The target is pseudoazurin from Paracoccaceae.

Target sequence: MKQTRRQHLVMIGGAMAATVASSHAALASGEMHEIDMLNVDPDDRQQRMLFKPAIVRVQPGDSIKFLATDRGHNAQSIDGMTPEGAEAFSGRINEEIEITLDVEGTYGYICQPHQTMGMIGFILVGDFTTNLEDVRTAAGALRGRDTTRRVEEYLAEIDAIATEEGLA

Starting nanobody, numbered sequentially along the chain: EVQLVESGGGLVQPGRSLTLSCAASGFTYEPDLEGWYRQAPGKQRELVAAIDDDGTTYADSVKGRFTISRDNAKNSIYLQMNSLRPEDTALYYCARFYYVNGKNFVVWGQGTQVTVSS

Here is the predicted structure of the unmutated complex.
């Protein structure tokens, strides 16, 4: 449970690591971030069918592992929500896929069985604003009242993060 | 060519039981997940119960009253619905989820209506 403190230290040292390519390349291995695939949020039992955390802020080179904490879920890219030059991902039901994210942008993804029930998430890599307009456009094709409500809430949170970081 | 056909819906009084069946035909691959979903008027489709090789999952609202089962020899899944309530009134769908050639697919049935009223 110390990823937040390691993320702070990595962010503070990241600018210095960029100046020493060969030896610090071996130390610049990305951080691993874990996302739970859940039937119910243990911290709010009214929320069902969700990724937790639903919005993850990472740097290029970091990795995501989707945990099959509850069965019956997968993680796969939403069409139109993959940054240009990045590869889409598509896990099997119950598969704990691990992806490494090098291309900056916003990656939108779903659980296929539960996509209309709001089971959607976003990964924000580096300058994640590079494809946000594409993400908003693709979000217009999503179906389900709970899904569209959650996406609106998540996109508003993403906009707030962009403002806080001076990326607007 | 692939088809899921639900049956067993109907009009029943509160407290009664129904068994829904879903027969699959034309499929080449084994599904990664099978399940029952429902949609009431004005509401979004929701999970009722799901089954895979490792077990079952139920919505909180039906836990203890509904049971999903699978008969591989008949290529079918079932939903035993006990102690039915008016809130269970919905169009019930079965679904199969597949992972084939690196992509996930879903196939839905046409739905069978369950109406619970006095």
């Amino acid at each position: 449970m110390k990823q937040t403190r390691r993320q702070h230290l990595v962010m503070i040292g990241g600018a210095m690591a960029a100046t020493v390519a060969s030896s610090h390349a071996a130390l610049a291995s990305g951080e691993m971030h874990e996302i739970d695939m859940l039937n119910v949020d243990p911290d709010d039992r009214q929320q069902r069918m969700l990724f937790k955390p639903a919005i993850v802020r990472v740097q290029p080179g970091d990795s995501i592992k989707f945990l099959a904490t509850d069965r019956g879920h997968n993680a796969q890219s939403i069409d139109g929500m993959t940054p240009e030059g990045a590869e889409a991902f598509s896990g099997r039901i119950n598969e704990e896929i691990e992806i490494t994210l090098d291309v900056e942008g916003t990656y939108g993804y779903i659980c296929q069985p539960h996509q209309t029930m709001g089971m959607i998430g976003f990964i924000l890599v580096g300058d994640f604003t590079t494809n946000l307009e594409d993400v908003r456009t693709a979000a217009g094709a999503l179906r389900g009242r709970d899904t569209t409500r959650r996406v609106e809430e998540y996109l508003a949170e993403i906009d707030a993060i962009a403002t806080e970081e001076g990326l607007a | 060519e692939v088809q899921l056909v639900e049956s067993g819906g109907g009009l029943v009084q509160p407290g009664r039981s129904l068994t829904l069946s879903c027969a699959a035909s034309g499929f080449t691959y084994e599904p990664d997940l099978e399940g029952w979903y429902r949609q009431a008027p004005g509401k979004q489709r929701e999970l009722v119960a799901a089954i895979d090789d490792d077990g079952t999952t139920y919505a909180d609202s039906v836990k203890g009253r509904f049971t999903i089962s699978r008969d591989n020899a008949k290529n079918s899944i079932y939903l035993q619905m006990n102690s039915l309530r008016p809130e269970d009134t919905a169009l019930y769908y079965c679904a199969r989820f597949y992972y084939v050639n690196g992509k996930n697919f879903v196939v839905w049935g046409q739905g069978t209506q369950v109406t619970v009223s006095s």

All structures and binding outcomes here are predictions from a modeled interface, not measurements.

## Candidate 1: Y99H

If Y99H is engineered into the starting binder, the target is predicted to find it a far tighter partner. In CDR3, Tyr99 hydrogen-bonds to the backbone of target Ser90 and rests against Gly91 and Arg92, whereas histidine keeps only the Arg92 contact. Binder Asp54 meanwhile trades a backbone hydrogen bond to target Arg71 for a salt bridge. That may help, but does not clearly explain so large a gain. This design becomes the reference.

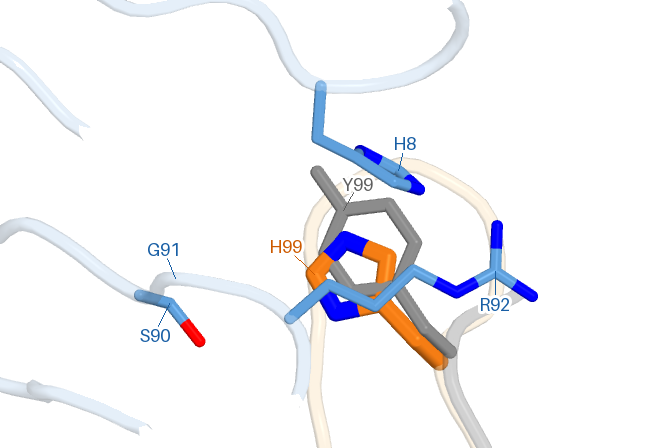
Y99H near target Ser90, Gly91 and Arg92, with the old binder laid onto the new pose, the old side chain gray, the new one orange and target residues blue. Only one of the repeated predictions is pictured each time, with dashes for its possible hydrogen bonds; only those that persist from model to model count as bonds in the text.

## Candidate 2: N104T

N104T is expected to leave the binder holding the target less tightly. In CDR3, Asn104 hydrogen-bonds to target Gln76, Ser90 and the Gly91 backbone. Threonine bonds to Asn74, Gln76 and Gly91 and leans on Gln112, but gives up Ser90, which the backbone of binder Gly102 picks up. Binder Asp54 also loses its salt bridge. The shorter, branched side chain may fit this polar patch less well.

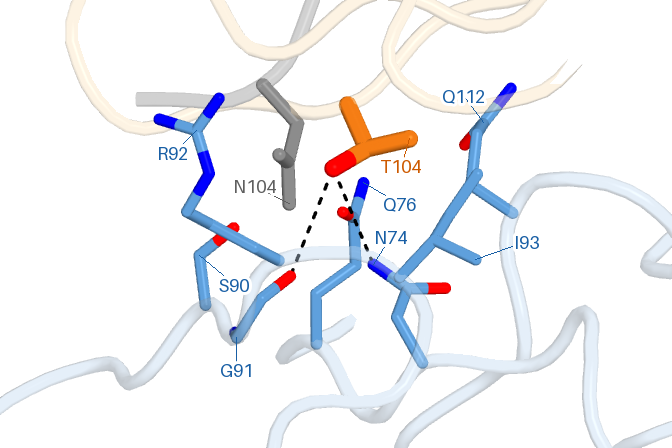
N104T among target Asn74, Gln76, Ser90, Gly91 and Gln112.

## Candidate 3: A59V and N104H

Modeling suggests that A59V with N104H greatly loosens binding versus the reference. Binder Ala59, in CDR2, has no stable target contact, while Asn104 has a network of hydrogen bonds to lose. The variant cannot be placed reliably on the target, and this pair alone does not show which change is responsible.

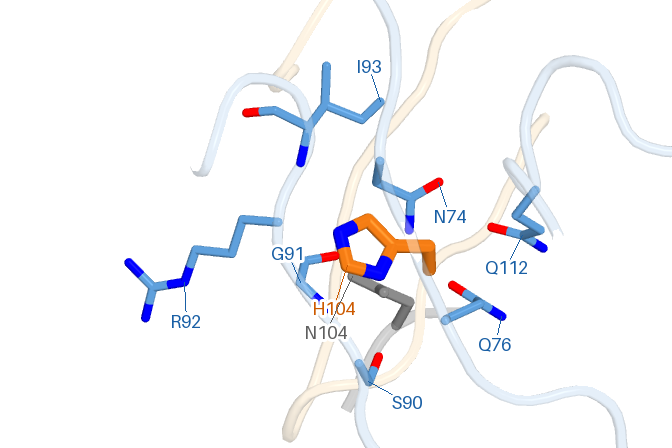
N104H, from the double change, near target Gln76, Ser90 and Gly91.

## Candidate 4: N104H

Per the model, binding after N104H alone moves sharply downward from the reference. Again no reliable complex emerges, so the histidine is damaging even without A59V. Its ring probably cannot reproduce the amide's hydrogen bonds to target Gln76, Ser90 and Gly91.

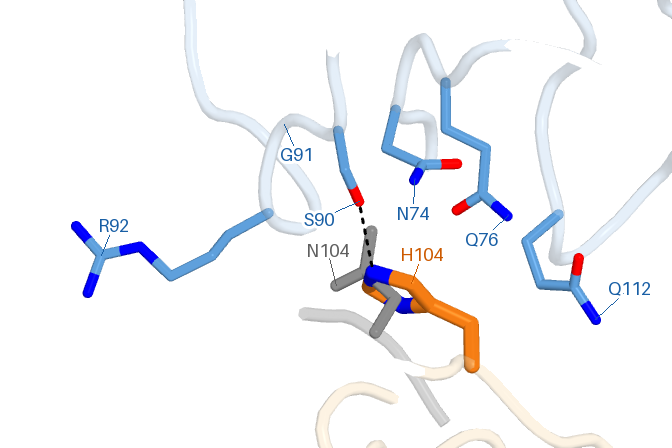
N104H beside target Asn74, Gln76, Ser90 and Gly91.

## Candidate 5: H99Y and G102K

Swapped into the reference, H99Y and G102K impair predicted binding. Binder position 99 still lies against target Arg92, and position 102 still only grazes Ser90. The losses are elsewhere: binder Asp54's salt bridge to target Arg71, and binder Asp60's packing against target Arg48. Neither change can be singled out here.

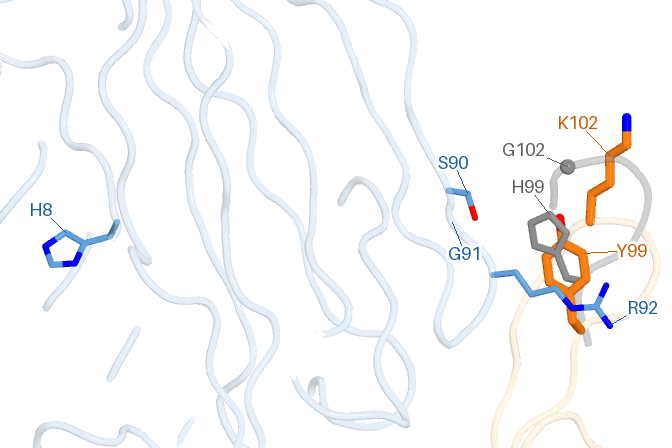
H99Y and G102K near target Ser90, Gly91 and Arg92.

## Candidate 6: F105E

Against the target, the F105E variant is predicted to perform on par with the reference. Either side chain at this CDR3 position only brushes target Gln112, which may explain the tolerance. New backbone hydrogen bonds from binder Arg45 and Asp54 to target Thr116 and Arg71, respectively, bring no clear benefit, and the change is not kept.

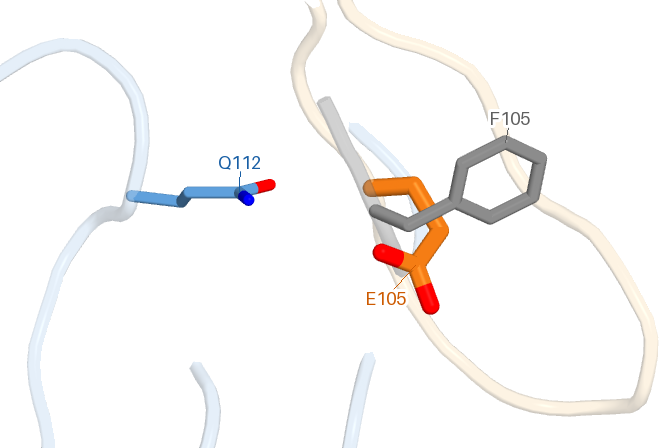
F105E beside target Gln112.

## Candidate 7: N101G and F105H

With N101G and F105H built in, the binder is predicted to be a tighter partner. Binder position 101 makes no lasting contact before or after, and His105, like phenylalanine, only skims target Gln112. In the framework, Gln44 gains a hydrogen bond to the backbone of target Arg145. The benefit may be indirect and cannot be assigned to either change. Both enter the reference.

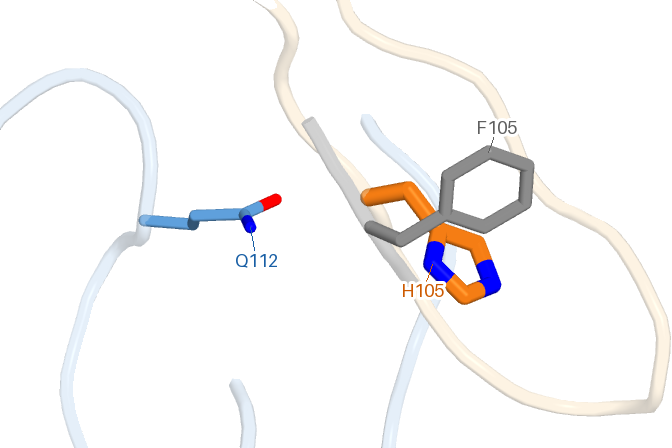
F105H beside target Gln112.

## Candidate 8: H99Y

Reverting with H99Y probably leaves the binder gripping less tightly, according to the model. Tyrosine keeps the contact with target Arg92 and restores the hydrogen bond to the Ser90 backbone, so the contacts do not explain the decline. His99 stays.

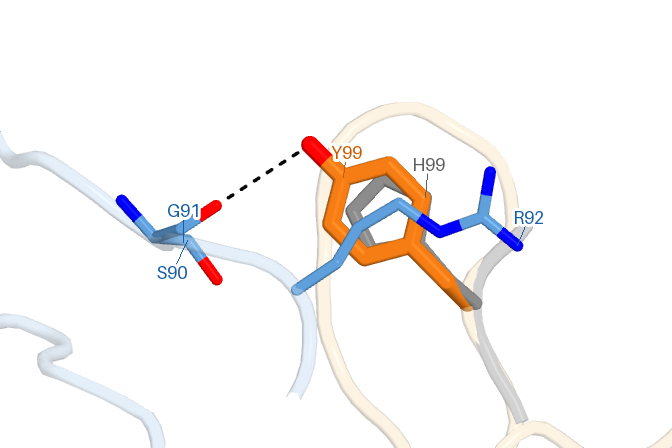
H99Y near target Ser90, Gly91 and Arg92.

## Candidate 9: K103H

The modeled complex suggests that K103H leaves binding about level with the reference. Both side chains at this CDR3 position scarcely reach target Ser90, so the lysine's charge seems to contribute little. The reference keeps Lys103.

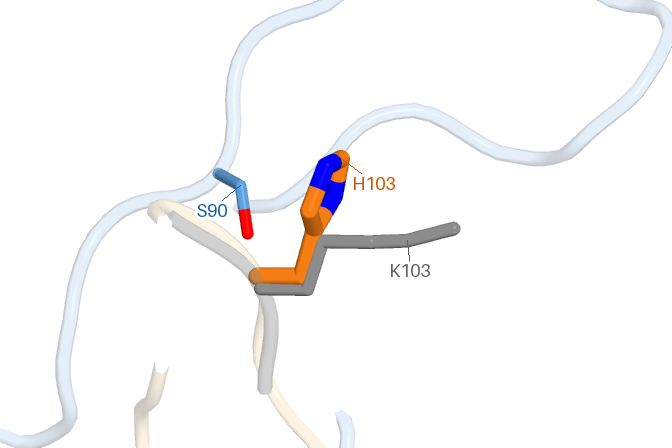
K103H beside target Ser90.

## Candidate 10: D32S and F97D

Per the model, binding after D32S and F97D falls far below the reference. In CDR1, Asp32 forms a salt bridge with target Arg92 and touches Ile93, while Phe97 in CDR3 sits against target Ile93, Gln112 and Pro113. The variant has no dependable placement. Removing a charge pair and putting a carboxylate against a largely nonpolar patch could each be costly, but their effects are not separated.

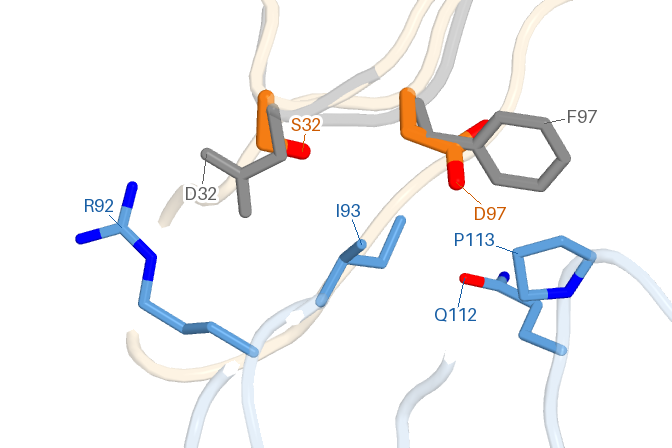
D32S and F97D, laid onto the earlier design's pose, near target Arg92, Ile93, Gln112 and Pro113.

## Candidate 11: T57I

Introduced into the reference, T57I boosts predicted binding. In CDR2, Thr57 lightly touches target Arg71, and isoleucine extends that light contact to Gly72. Binder Asn104 gains a backbone hydrogen bond to target Ser90, while binder Gln44 loses one to the backbone of target Thr116. A subtly better fit is plausible, though these shifts do not settle the cause. Ile57 joins the reference.

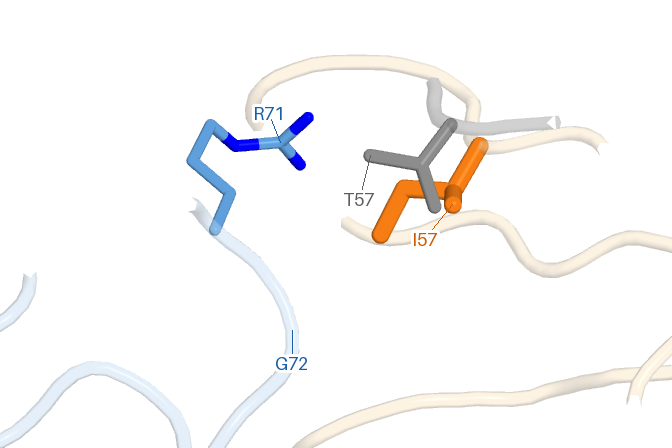
T57I beside target Arg71 and Gly72.

## Candidate 12: G55D and K103L

The variant carrying G55D and K103L performs far worse than the reference in the model. Asp55 in CDR2 turns glycine's faint contact with target Arg71 into a salt bridge, and binder position 103 remains marginal to target Ser90. However, binder Glu46 comes away from target Met117, and binder Asn104 loses its backbone bond to Ser90. Whichever change is responsible, an added charge pair does not guarantee a gain.

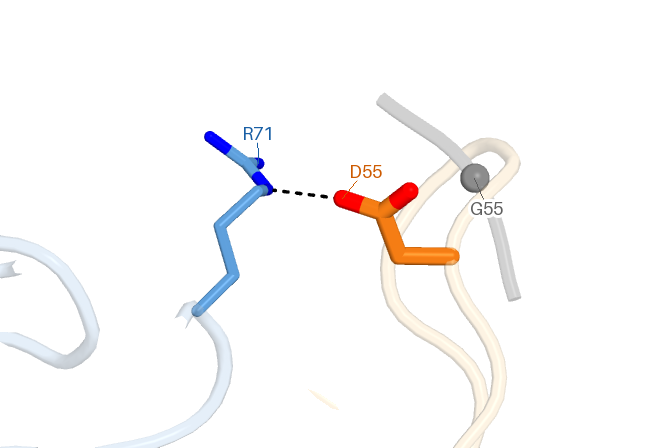
G55D beside target Arg71.

## Candidate 13: G102K

If G102K is made alone, the target is predicted to find the binder a far looser partner. Where glycine only grazes target Ser90, the lysine's backbone hydrogen-bonds to it, and binder His99 gains a bond to target Arg92. But binder Asp32 loses its salt bridge to Arg92, and binder Gly42 and Asn104 lose backbone bonds to target Arg145 and Ser90. Glycine may permit a CDR3 shape that supports those contacts.

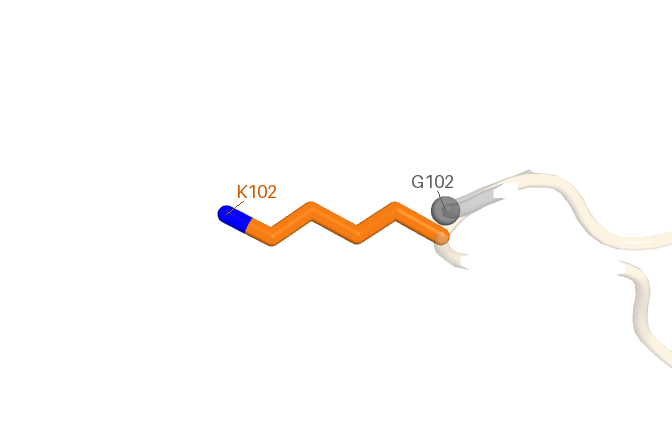
G102K, with no target residue close enough to be drawn.

## Candidate 14: D54W

D54W is expected to leave the binder less tightly attached. In this reference, binder Asp54 makes only glancing contact with target Arg71, and tryptophan does no more. The contacts offer no explanation, although a negative charge near the arginine may help at a distance.

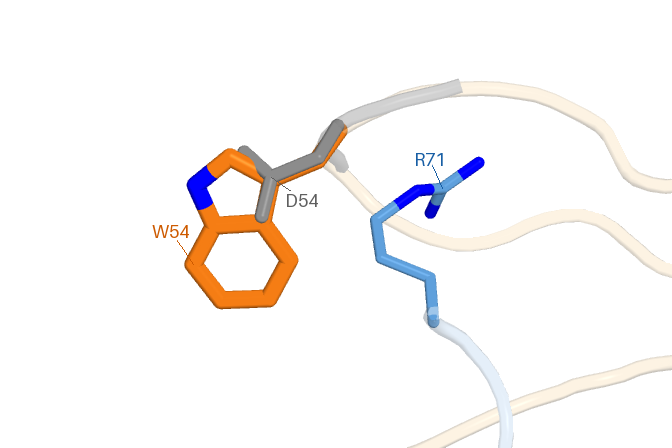
D54W beside target Arg71.

## Candidate 15: D32A

The modeled complex suggests that D32A greatly weakens binding versus the reference. Alanine gives up target Arg92 and Ile93 and merely brushes Gln112 as the binder shifts position. Binder Asp52 loses target Arg71 and Asn94, and binder Gly42 loses target Arg145. New contacts from binder Ile57 and Asn104 do not compensate, which suggests that Asp32 anchors the whole arrangement.

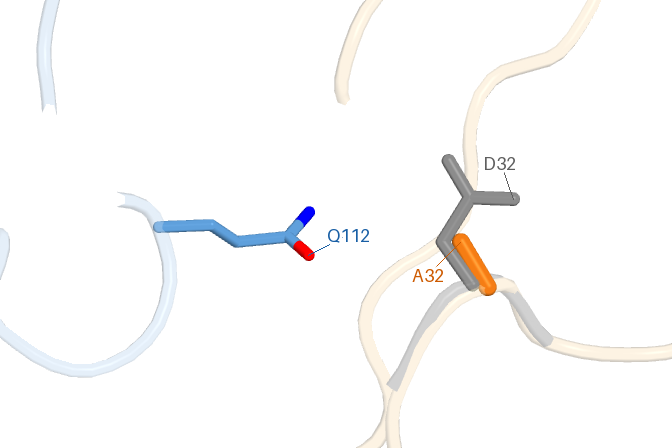
D32A near target Gln112, with the old binder laid onto the new pose.

## Candidate 16: D52Y

Per the model, binding after D52Y drops steeply from the reference. In CDR2, Asp52 forms a salt bridge with target Arg71 and a hydrogen bond with Asn94. Tyrosine instead lies against Arg71 and Gly72 and bonds to the Arg71 backbone. Binder Gly42 and Gln44 also lose hydrogen bonds at target Arg145 and Asp146. A bulky neutral ring appears to be a poor substitute for the compact acid.

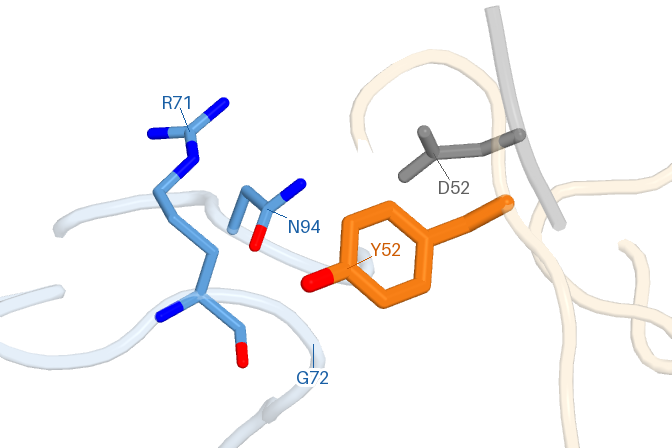
D52Y near target Arg71, Gly72 and Asn94.

## Candidate 17: H99Y

Swapped into the current reference, H99Y does not appreciably alter predicted binding. Tyrosine again keeps target Arg92 and adds the bond to the Ser90 backbone. The same exchange is unfavorable in candidate 8, so histidine's advantage seems to depend on the rest of the binder. His99 is retained.

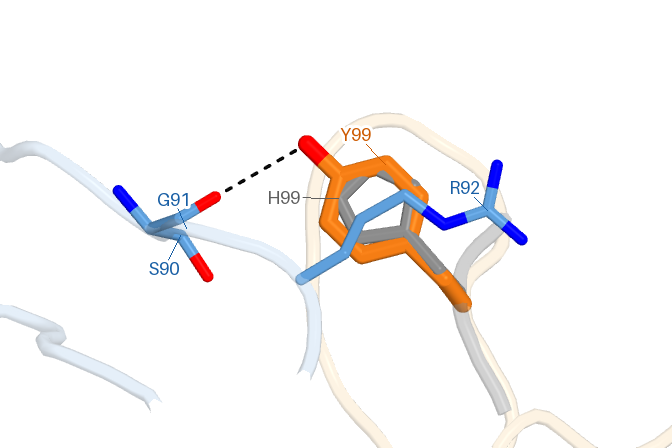
H99Y beside target Ser90, Gly91 and Arg92.

## What the predictions favor

The best design is candidate 11, which carries T57I, Y99H, N101G and F105H and is predicted to bind far better than the start.

Final sequence: EVQLVESGGGLVQPGRSLTLSCAASGFTYEPDLEGWYRQAPGKQRELVAAIDDDGTIYADSVKGRFTISRDNAKNSIYLQMNSLRPEDTALYYCARFYHVGGKNHVVWGQGTQVTVSS

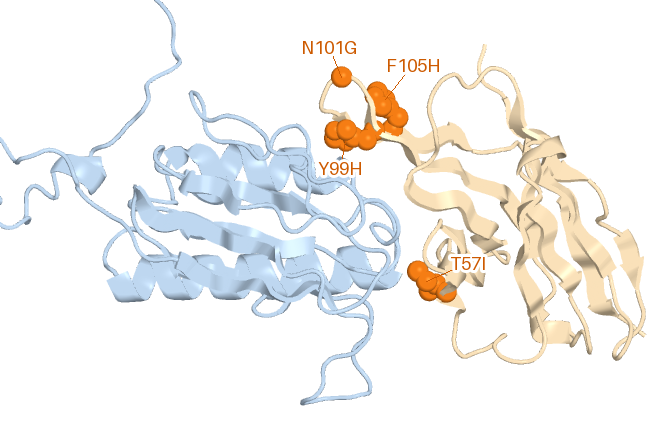
The final complex, with the target pale blue, the binder pale orange and side chains that differ from the start as orange spheres.

The predictions favor a binder that meets the target's arginines with short acids: Asp32 for target Arg92, and Asp52 for target Arg71 and neighboring Asn94. They also favor the amide of Asn104 against target Gln76, Ser90 and Gly91, and glycine at binder position 102. Nonpolar Leu33 and Phe97 cover target Ile93 and Pro113, though neither is tested alone. The framework adds contacts that no candidate changes directly, including Tyr37 to target Pro113, Asp60 to target Arg48, and Gly42 and Gln44 to the target helix at Arg145 and Asp146.

At the binder's edges, isoleucine is preferred to threonine at 57, histidine matches or beats tyrosine at 99, and Gly101 and His105 are favored as a pair. The models argue against removing the acids at 32 and 52, placing threonine or histidine at 104, lysine at 102 or tryptophan at 54, and combining G55D with K103L.